The target is a bacterial Imm33 domain-containing immunity protein: MPKTFFRDASTFRPIAVGYGSCIATDRITVDGAKVGYLYRETPDSPSDSGWRFFAGDESDEYVENPGNFELYDVNTIANYDPLIASCLEASPGSAFLRVDGKFVREKSERPDN

The starting binder is a nanobody, numbered sequentially along its chain: QVQLVESGGGMVQPGGSLRLSCAASGFSFRFFAMSWVRRAPGKGPEWVSTILQAGGIKYYADSVKGRFTISRDNAKNTLYLQMNSLKPEDTALYYCARGSSFSHGVSGISYWGQGTQVTVSS

All structures and binding outcomes here are predictions from modelled interfaces, not measurements.

## Mutant 1

Problem: Does A54H in the binder's CDR2 strengthen, weaken or preserve predicted binding?

Solution: It preserves it, by this estimate, and the starting design stays. A54 rests against target D60, E61 and E64, with a backbone hydrogen bond to E64. The larger histidine meets target E64, P66 and F69 in a shifted pose. Binder S28 loses its hydrogen bonds and R30 its salt bridge, which may offset the new packing.

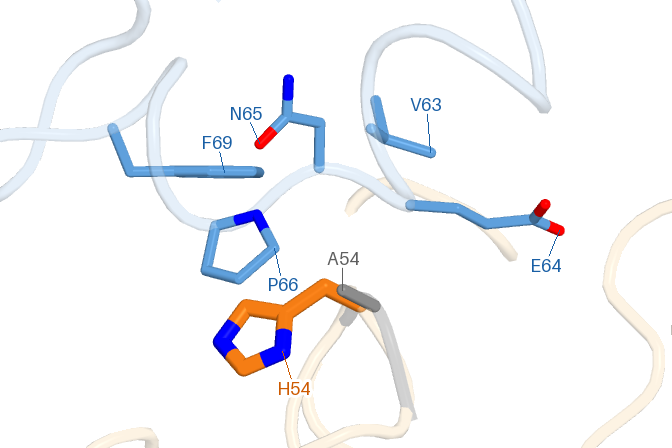
A54H near target E64, P66 and F69, with the old binder overlaid on the new pose, the old side chain gray, the new one orange and target residues blue. Only one of the repeated predictions is pictured each time, with dashes for its possible hydrogen bonds; a bond that most other predictions lack is treated as absent in the text.

## Mutant 2

Problem: Is it true that S28G with L52R would leave binding unaffected?

Solution: Yes, predicted binding is essentially unaffected, and neither change is kept. In CDR1, glycine trades serine's packing on target Y37 and hydrogen bonds to E106 for a backbone bond to Y37. In CDR2, arginine retains leucine's contact with target E64 and bonds to its backbone, while binder G55 also bonds to E64. Gains and losses may cancel.

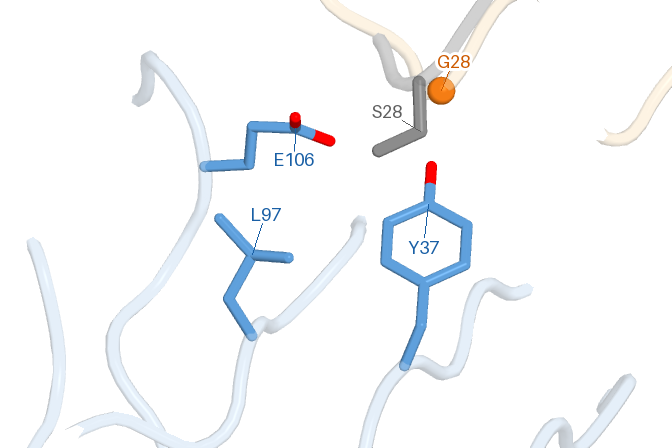
S28G beside target Y37, L97 and E106.

## Mutant 3

Problem: Is binding lost with S101A in CDR3?

Solution: No, it is predicted to be preserved, and serine stays. Alanine gives up hydrogen bonds to target Y39 and packing against target F54, while binder F102 gains contact with target F69. The serine seems dispensable in this pose.

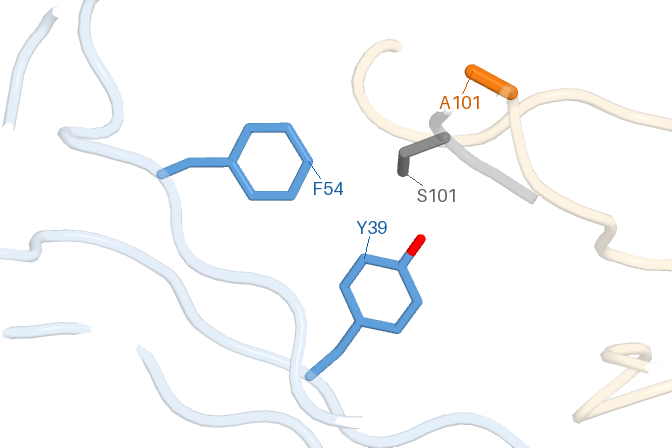
S101A beside target Y39 and F54.

## Mutant 4

Problem: Is Q53I predicted to improve on the best design so far?

Solution: No, it is a step backward. Binder Q53 lies against target V63 and E64, with a backbone hydrogen bond to E64. The mutant cannot be placed reliably, so its contacts are unknown. Branched, nonpolar isoleucine may fit this helix less well than flexible glutamine.

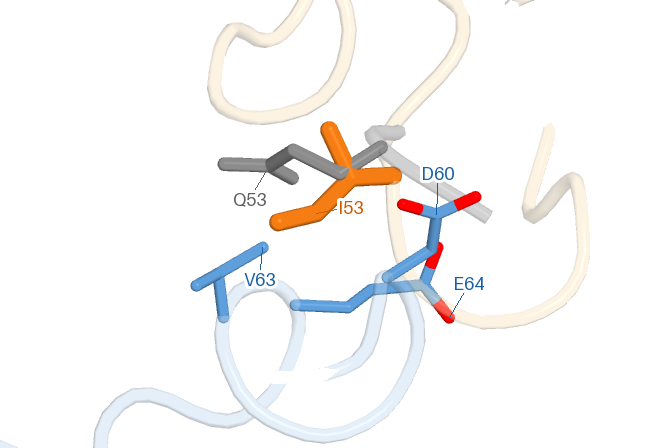
Q53I overlaid on the earlier pose, near target D60, V63 and E64.

## Mutant 5

Problem: Does the mutant with R30Y and Q53H bind less well than the best design so far?

Solution: Yes, far less well in the prediction, with no dependable pose. Binder R30 normally bonds to the backbone of target E58 and forms a salt bridge with D60. Tyrosine lacks the charge for that bridge, but Q53 is replaced too, so neither change can be blamed alone.

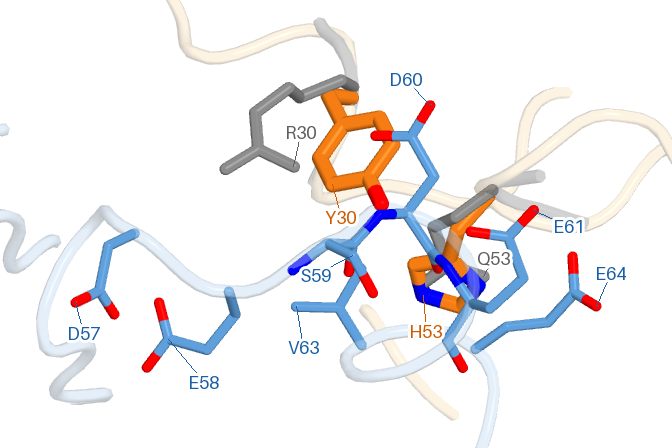
R30Y and Q53H overlaid on the earlier pose, near target E58, D60, V63 and E64.

## Mutant 6

Problem: Is L52F harmful or helpful to the complex?

Solution: Harmful, the model predicts. Leucine sits against target E64, whereas the mutant's position is uncertain. A rigid aromatic ring may be harder to accommodate here than leucine or flexible arginine.

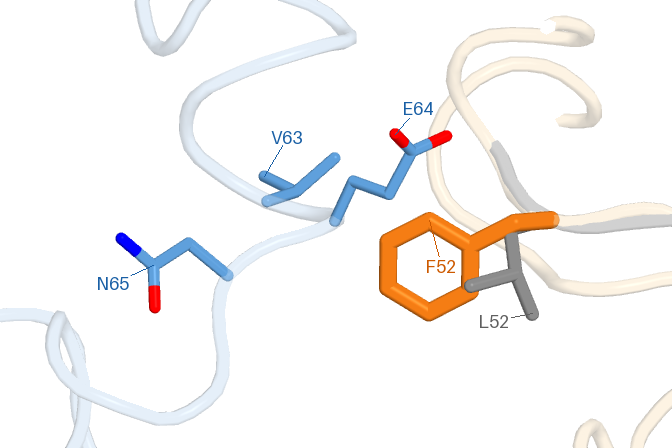
L52F overlaid on the earlier pose, near target V63, E64 and N65.

## Mutant 7

Problem: Does R30K strengthen, weaken or preserve binding?

Solution: It preserves it, by this prediction, and arginine stays. Lysine keeps the hydrogen bond to the backbone of target E58 but drops the salt bridge with D60, suggesting that the bridge is not essential.

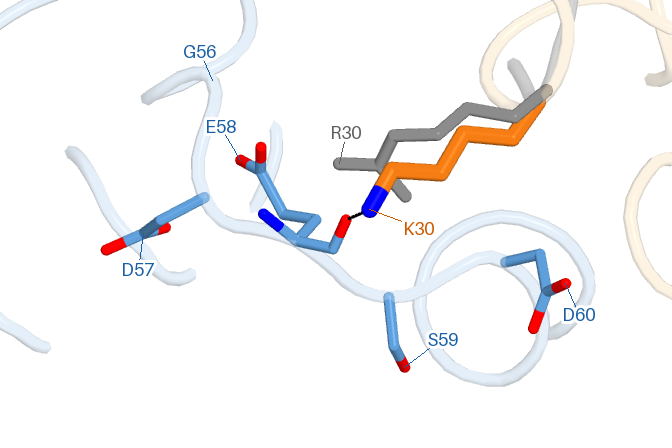
R30K beside target E58, S59 and D60.

## Mutant 8

Problem: Is it true that Q53R with F102Y would leave binding unaffected?

Solution: No, predicted binding drops sharply, and no trustworthy pose emerges. Before the changes, Q53 contacts target V63 and E64, and F102 contacts target I23 and R52. Either the added charge or the added hydroxyl could disturb that packing.

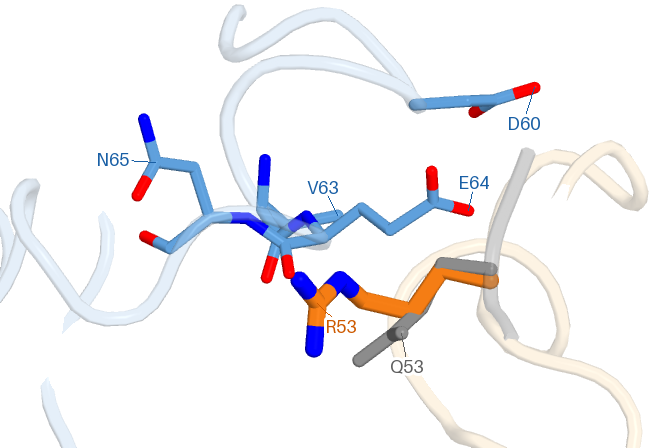
Q53R overlaid on the earlier pose, near target D60, V63 and E64.

## Mutant 9

Problem: Is binding lost with F27Y, L52K, G56A and S100K together?

Solution: No, a large gain is predicted, and this becomes the best design so far. S100 offered a hydrogen bond to target E41. The longer K100 lies along E41 and T42, bonds to the T42 backbone and forms a salt bridge with D44, a plausible match for this acidic patch.

K52 keeps leucine's contact with target E64 and bonds to its backbone, while the backbones of binder G55 and A56 gain bonds to E64. Y27, like F27, only grazes target E106. As the pose shifts, binder S101 trades its side-chain bond to target Y39 for bonds to target E41 and R52, and binder F102 leaves that arginine. No single change can take the credit.

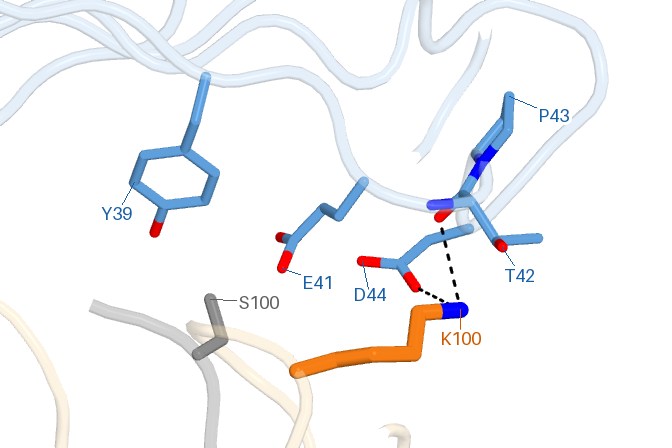
S100K beside target E41, T42 and D44.

## Mutant 10

Problem: Is the mutant with F31N, G55A, F102H and Y111W predicted to be an improvement?

Solution: No, it is a large step backward, in a different pose. Binder F31 nestles among target Y37, F54, G56 and V63; asparagine keeps only V63 and bonds to Y39. H102 moves from target I23 and F69 to Y37, G56 and E58. A55 loses glycine's bond to target E64, and W111 loses tyrosine's glancing contacts. Lost aromatic packing is a plausible but unisolated cause.

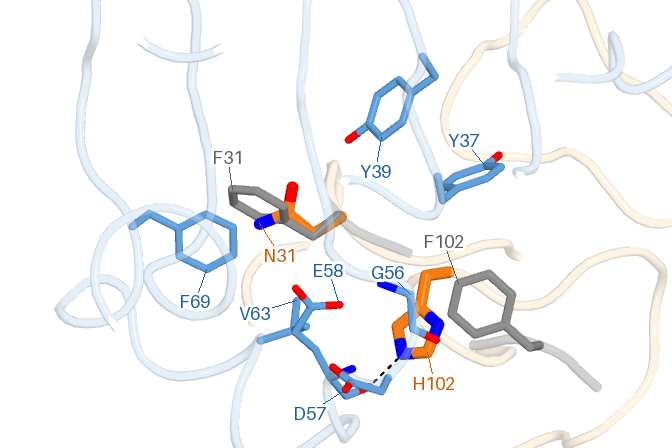
F102H and F31N near target Y37, Y39, E58 and V63, with the old binder overlaid on the new pose.

## Mutant 11

Problem: With K100 now present, does the S101A mutant bind less well than the best design so far?

Solution: Yes, it is predicted to bind less well. Alanine keeps the backbone bond to target E41 but lacks the hydroxyl that bonds to target E41 and R52. A new bond from binder Y111 to target G93 does not compensate. This change was neutral earlier, so serine's value appears to depend on its partners in the pose.

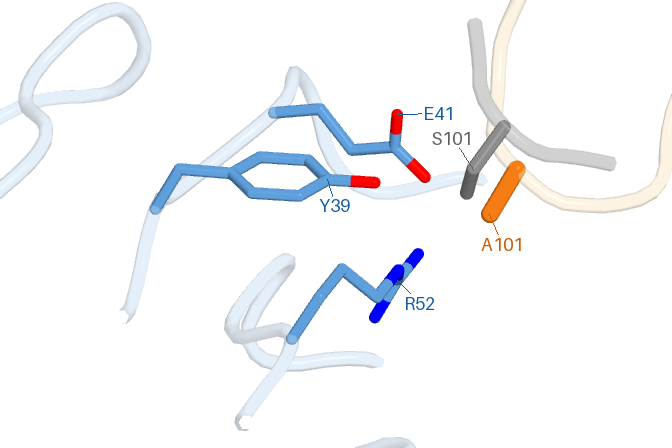
S101A beside target Y39, E41 and R52.

## Mutant 12

Problem: Is S101K harmful or helpful to the complex?

Solution: Harmful, as modelled. Lysine retains the backbone bond to target E41 and reaches I23 and F69, but loses serine's side-chain bonds. A small hydroxyl probably suits the target's oppositely charged E41 and R52 better than a long cation does.

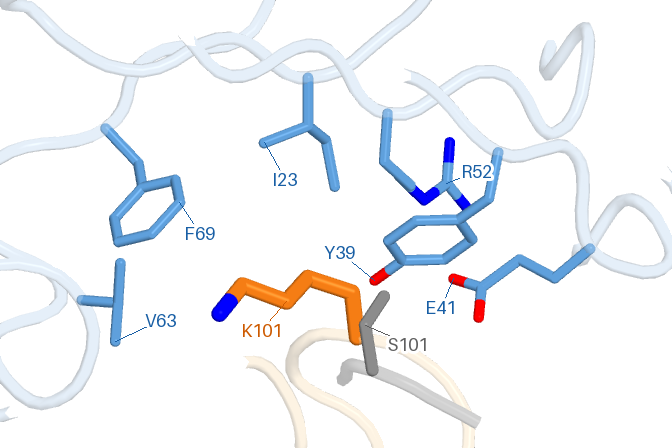
S101K beside target I23, E41, R52 and F69.

## Mutant 13

Problem: Do G26T and Q53N together strengthen, weaken or preserve binding?

Solution: They weaken it greatly, by this prediction, leaving the pose uncertain. Binder G26 only skims target E106, K107 and S108, while Q53 leans on V63 and E64. Asparagine may be too short for that contact, or threonine may restrict a backbone shape that glycine allows.

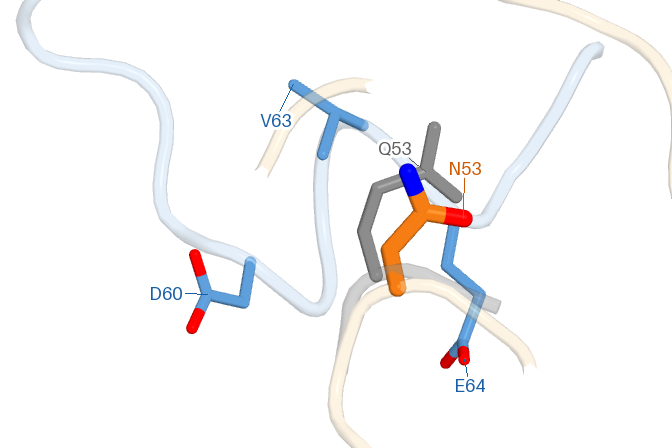
Q53N beside target D60, V63 and E64.

## Mutant 14

Problem: Is it true that Y27F, A54S, I57S and S103R would leave binding unaffected?

Solution: No, binding is expected to drop. S54 exchanges packing on target E64 for a side-chain hydrogen bond, S57 loses isoleucine's contact with E64, and F27 remains marginal. Binder K52, G55 and A56 all lose their bonds to E64. That loosening may outweigh the gains, which include a salt bridge from R103 to target D44.

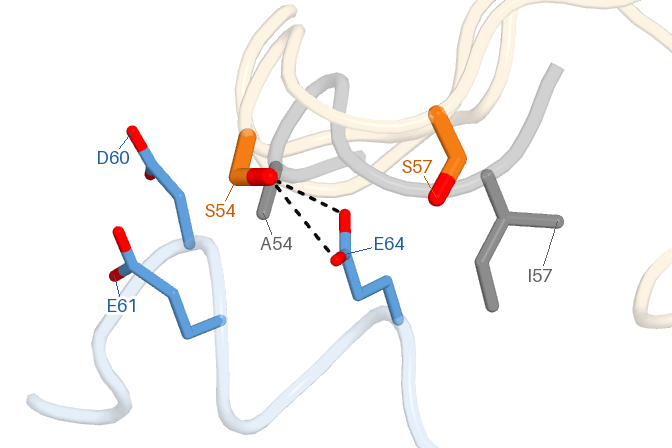
A54S and I57S beside target D60, E61 and E64.

## Mutant 15

Problem: Is binding lost with A56H?

Solution: No, predicted binding rises, and H56 joins the best design so far. Histidine keeps alanine's backbone bond to target E64 and adds packing against E61. Its ring seems to cover more of the acidic helix without disrupting the loop's hold.

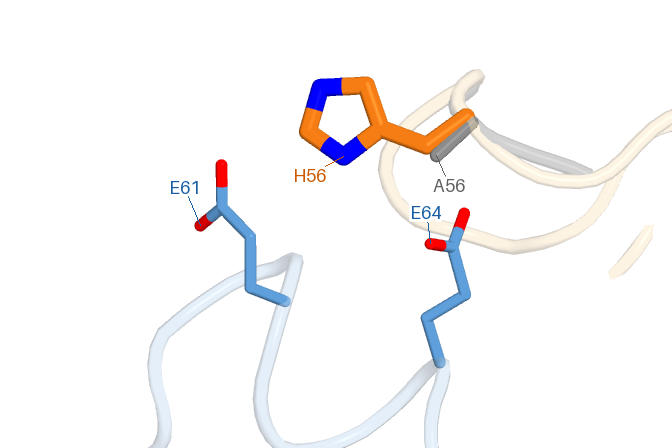
A56H beside target E61 and E64.

## Mutant 16

Problem: Is the mutant with S28F, R30H, F32G and F102R predicted to be an improvement?

Solution: No, it is a major step backward, with no reliable placement. All four original residues touch the target: S28 at Y37 and E106, R30 at G56, E58 and D60, F32 at Y39, and F102 at I23, P66 and F69. Altering so much of CDR1 and CDR3 probably removes several supports at once.

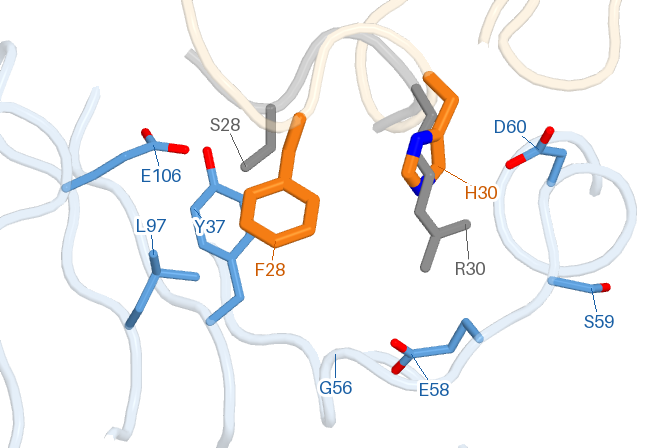
S28F and R30H overlaid on the earlier pose, near target Y37, E58, D60 and E106.

## Mutant 17

Problem: Does the mutant with K52L and G99Q bind less well than the best design so far?

Solution: No, it is predicted to bind better, and both changes are carried forward. Leucine contacts target E64 as lysine did, and neither G99 nor Q99 touches the target consistently. Binder Q1 gains a backbone bond to target S108, while R30 loses one to the backbone of target G56. These contacts do not clearly explain the gain.

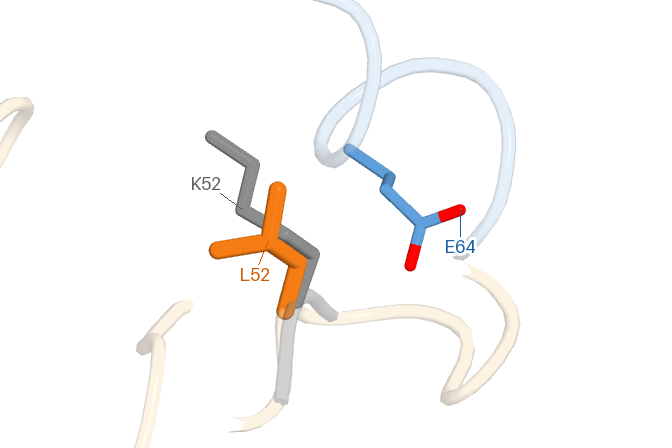
K52L beside target E64.

## Mutant 18

Problem: Is S28T harmful or helpful to the complex?

Solution: Very harmful, the model predicts, so serine stays. S28 touches target Y37 and bonds to E106 through both backbone and side chain. The mutant adopts another pose, where threonine has no lasting contact. Since glycine was tolerated alongside L52R, the added methyl branch may matter more than the lost bonds.

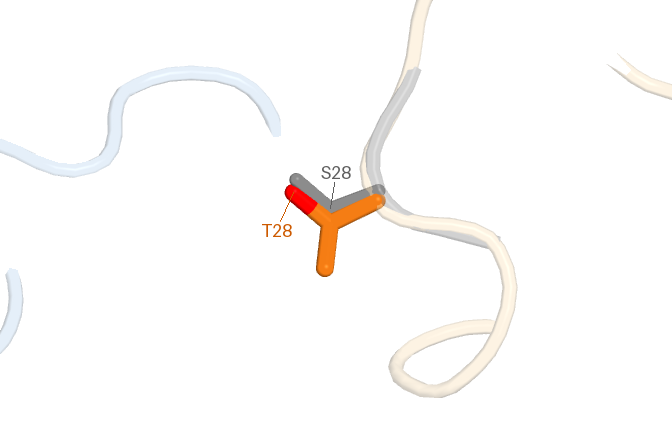
S28T, with the old binder overlaid on the new pose.

## Mutant 19

Problem: Do S28G, F31S, Q53L and G55S together strengthen, weaken or preserve binding?

Solution: They weaken it greatly, by this prediction, and no convincing pose is found. The changes remove the hydroxyl that bonds to target E106 and the ring lodged among Y37, F54, G56 and V63, and alter two residues facing E64. Their separate effects are unknown.

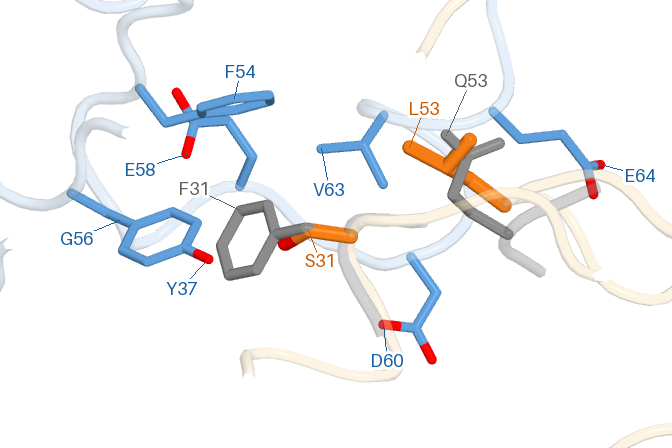
F31S and Q53L overlaid on the earlier pose, near target Y37, F54, V63 and E64.

## What the predictions favor

The best design overall is mutant 17, predicted to bind far better than the start. It carries F27Y, G56H, G99Q and S100K, with position 52 back to leucine.

Its sequence is: QVQLVESGGGMVQPGGSLRLSCAASGYSFRFFAMSWVRRAPGKGPEWVSTILQAGHIKYYADSVKGRFTISRDNAKNTLYLQMNSLKPEDTALYYCARQKSFSHGVSGISYWGQGTQVTVSS

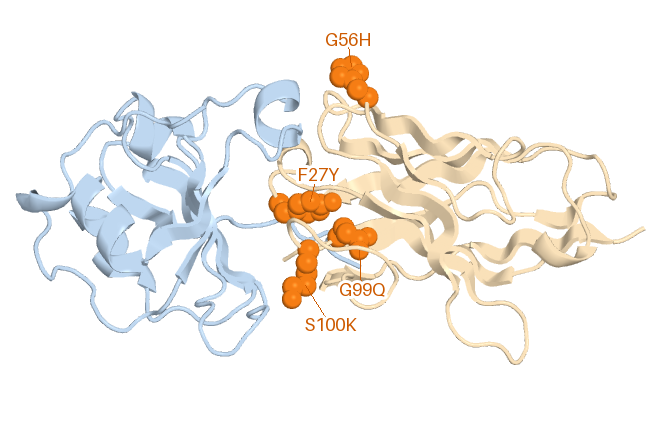
The final complex, with the target pale blue, the binder pale orange and side chains that differ from the start as orange spheres.

In CDR1, the predictions favor a small residue at 28, near target Y37 and E106, and arginine or lysine at 30, near E58 and D60. They also favor keeping binder F31, F32 and, in CDR3, F102 against the target's aromatic and nonpolar residues, although these three are only changed in combinations.

In CDR2, they favor a loop that holds target E64 through backbone bonds from positions 54 to 56, with L52, Q53 and I57 packing around it and H56 reaching target E61. In CDR3, they favor a long, positive K100 beside target D44 and a small hydroxyl at 101 for target E41 and R52.

They disfavor threonine at 28, phenylalanine at 52, and alanine or lysine at 101 in the final pose. Every mutant that replaces Q53 also fares worse. Although the site is acidic, added positive charge alone does not ensure better predicted binding.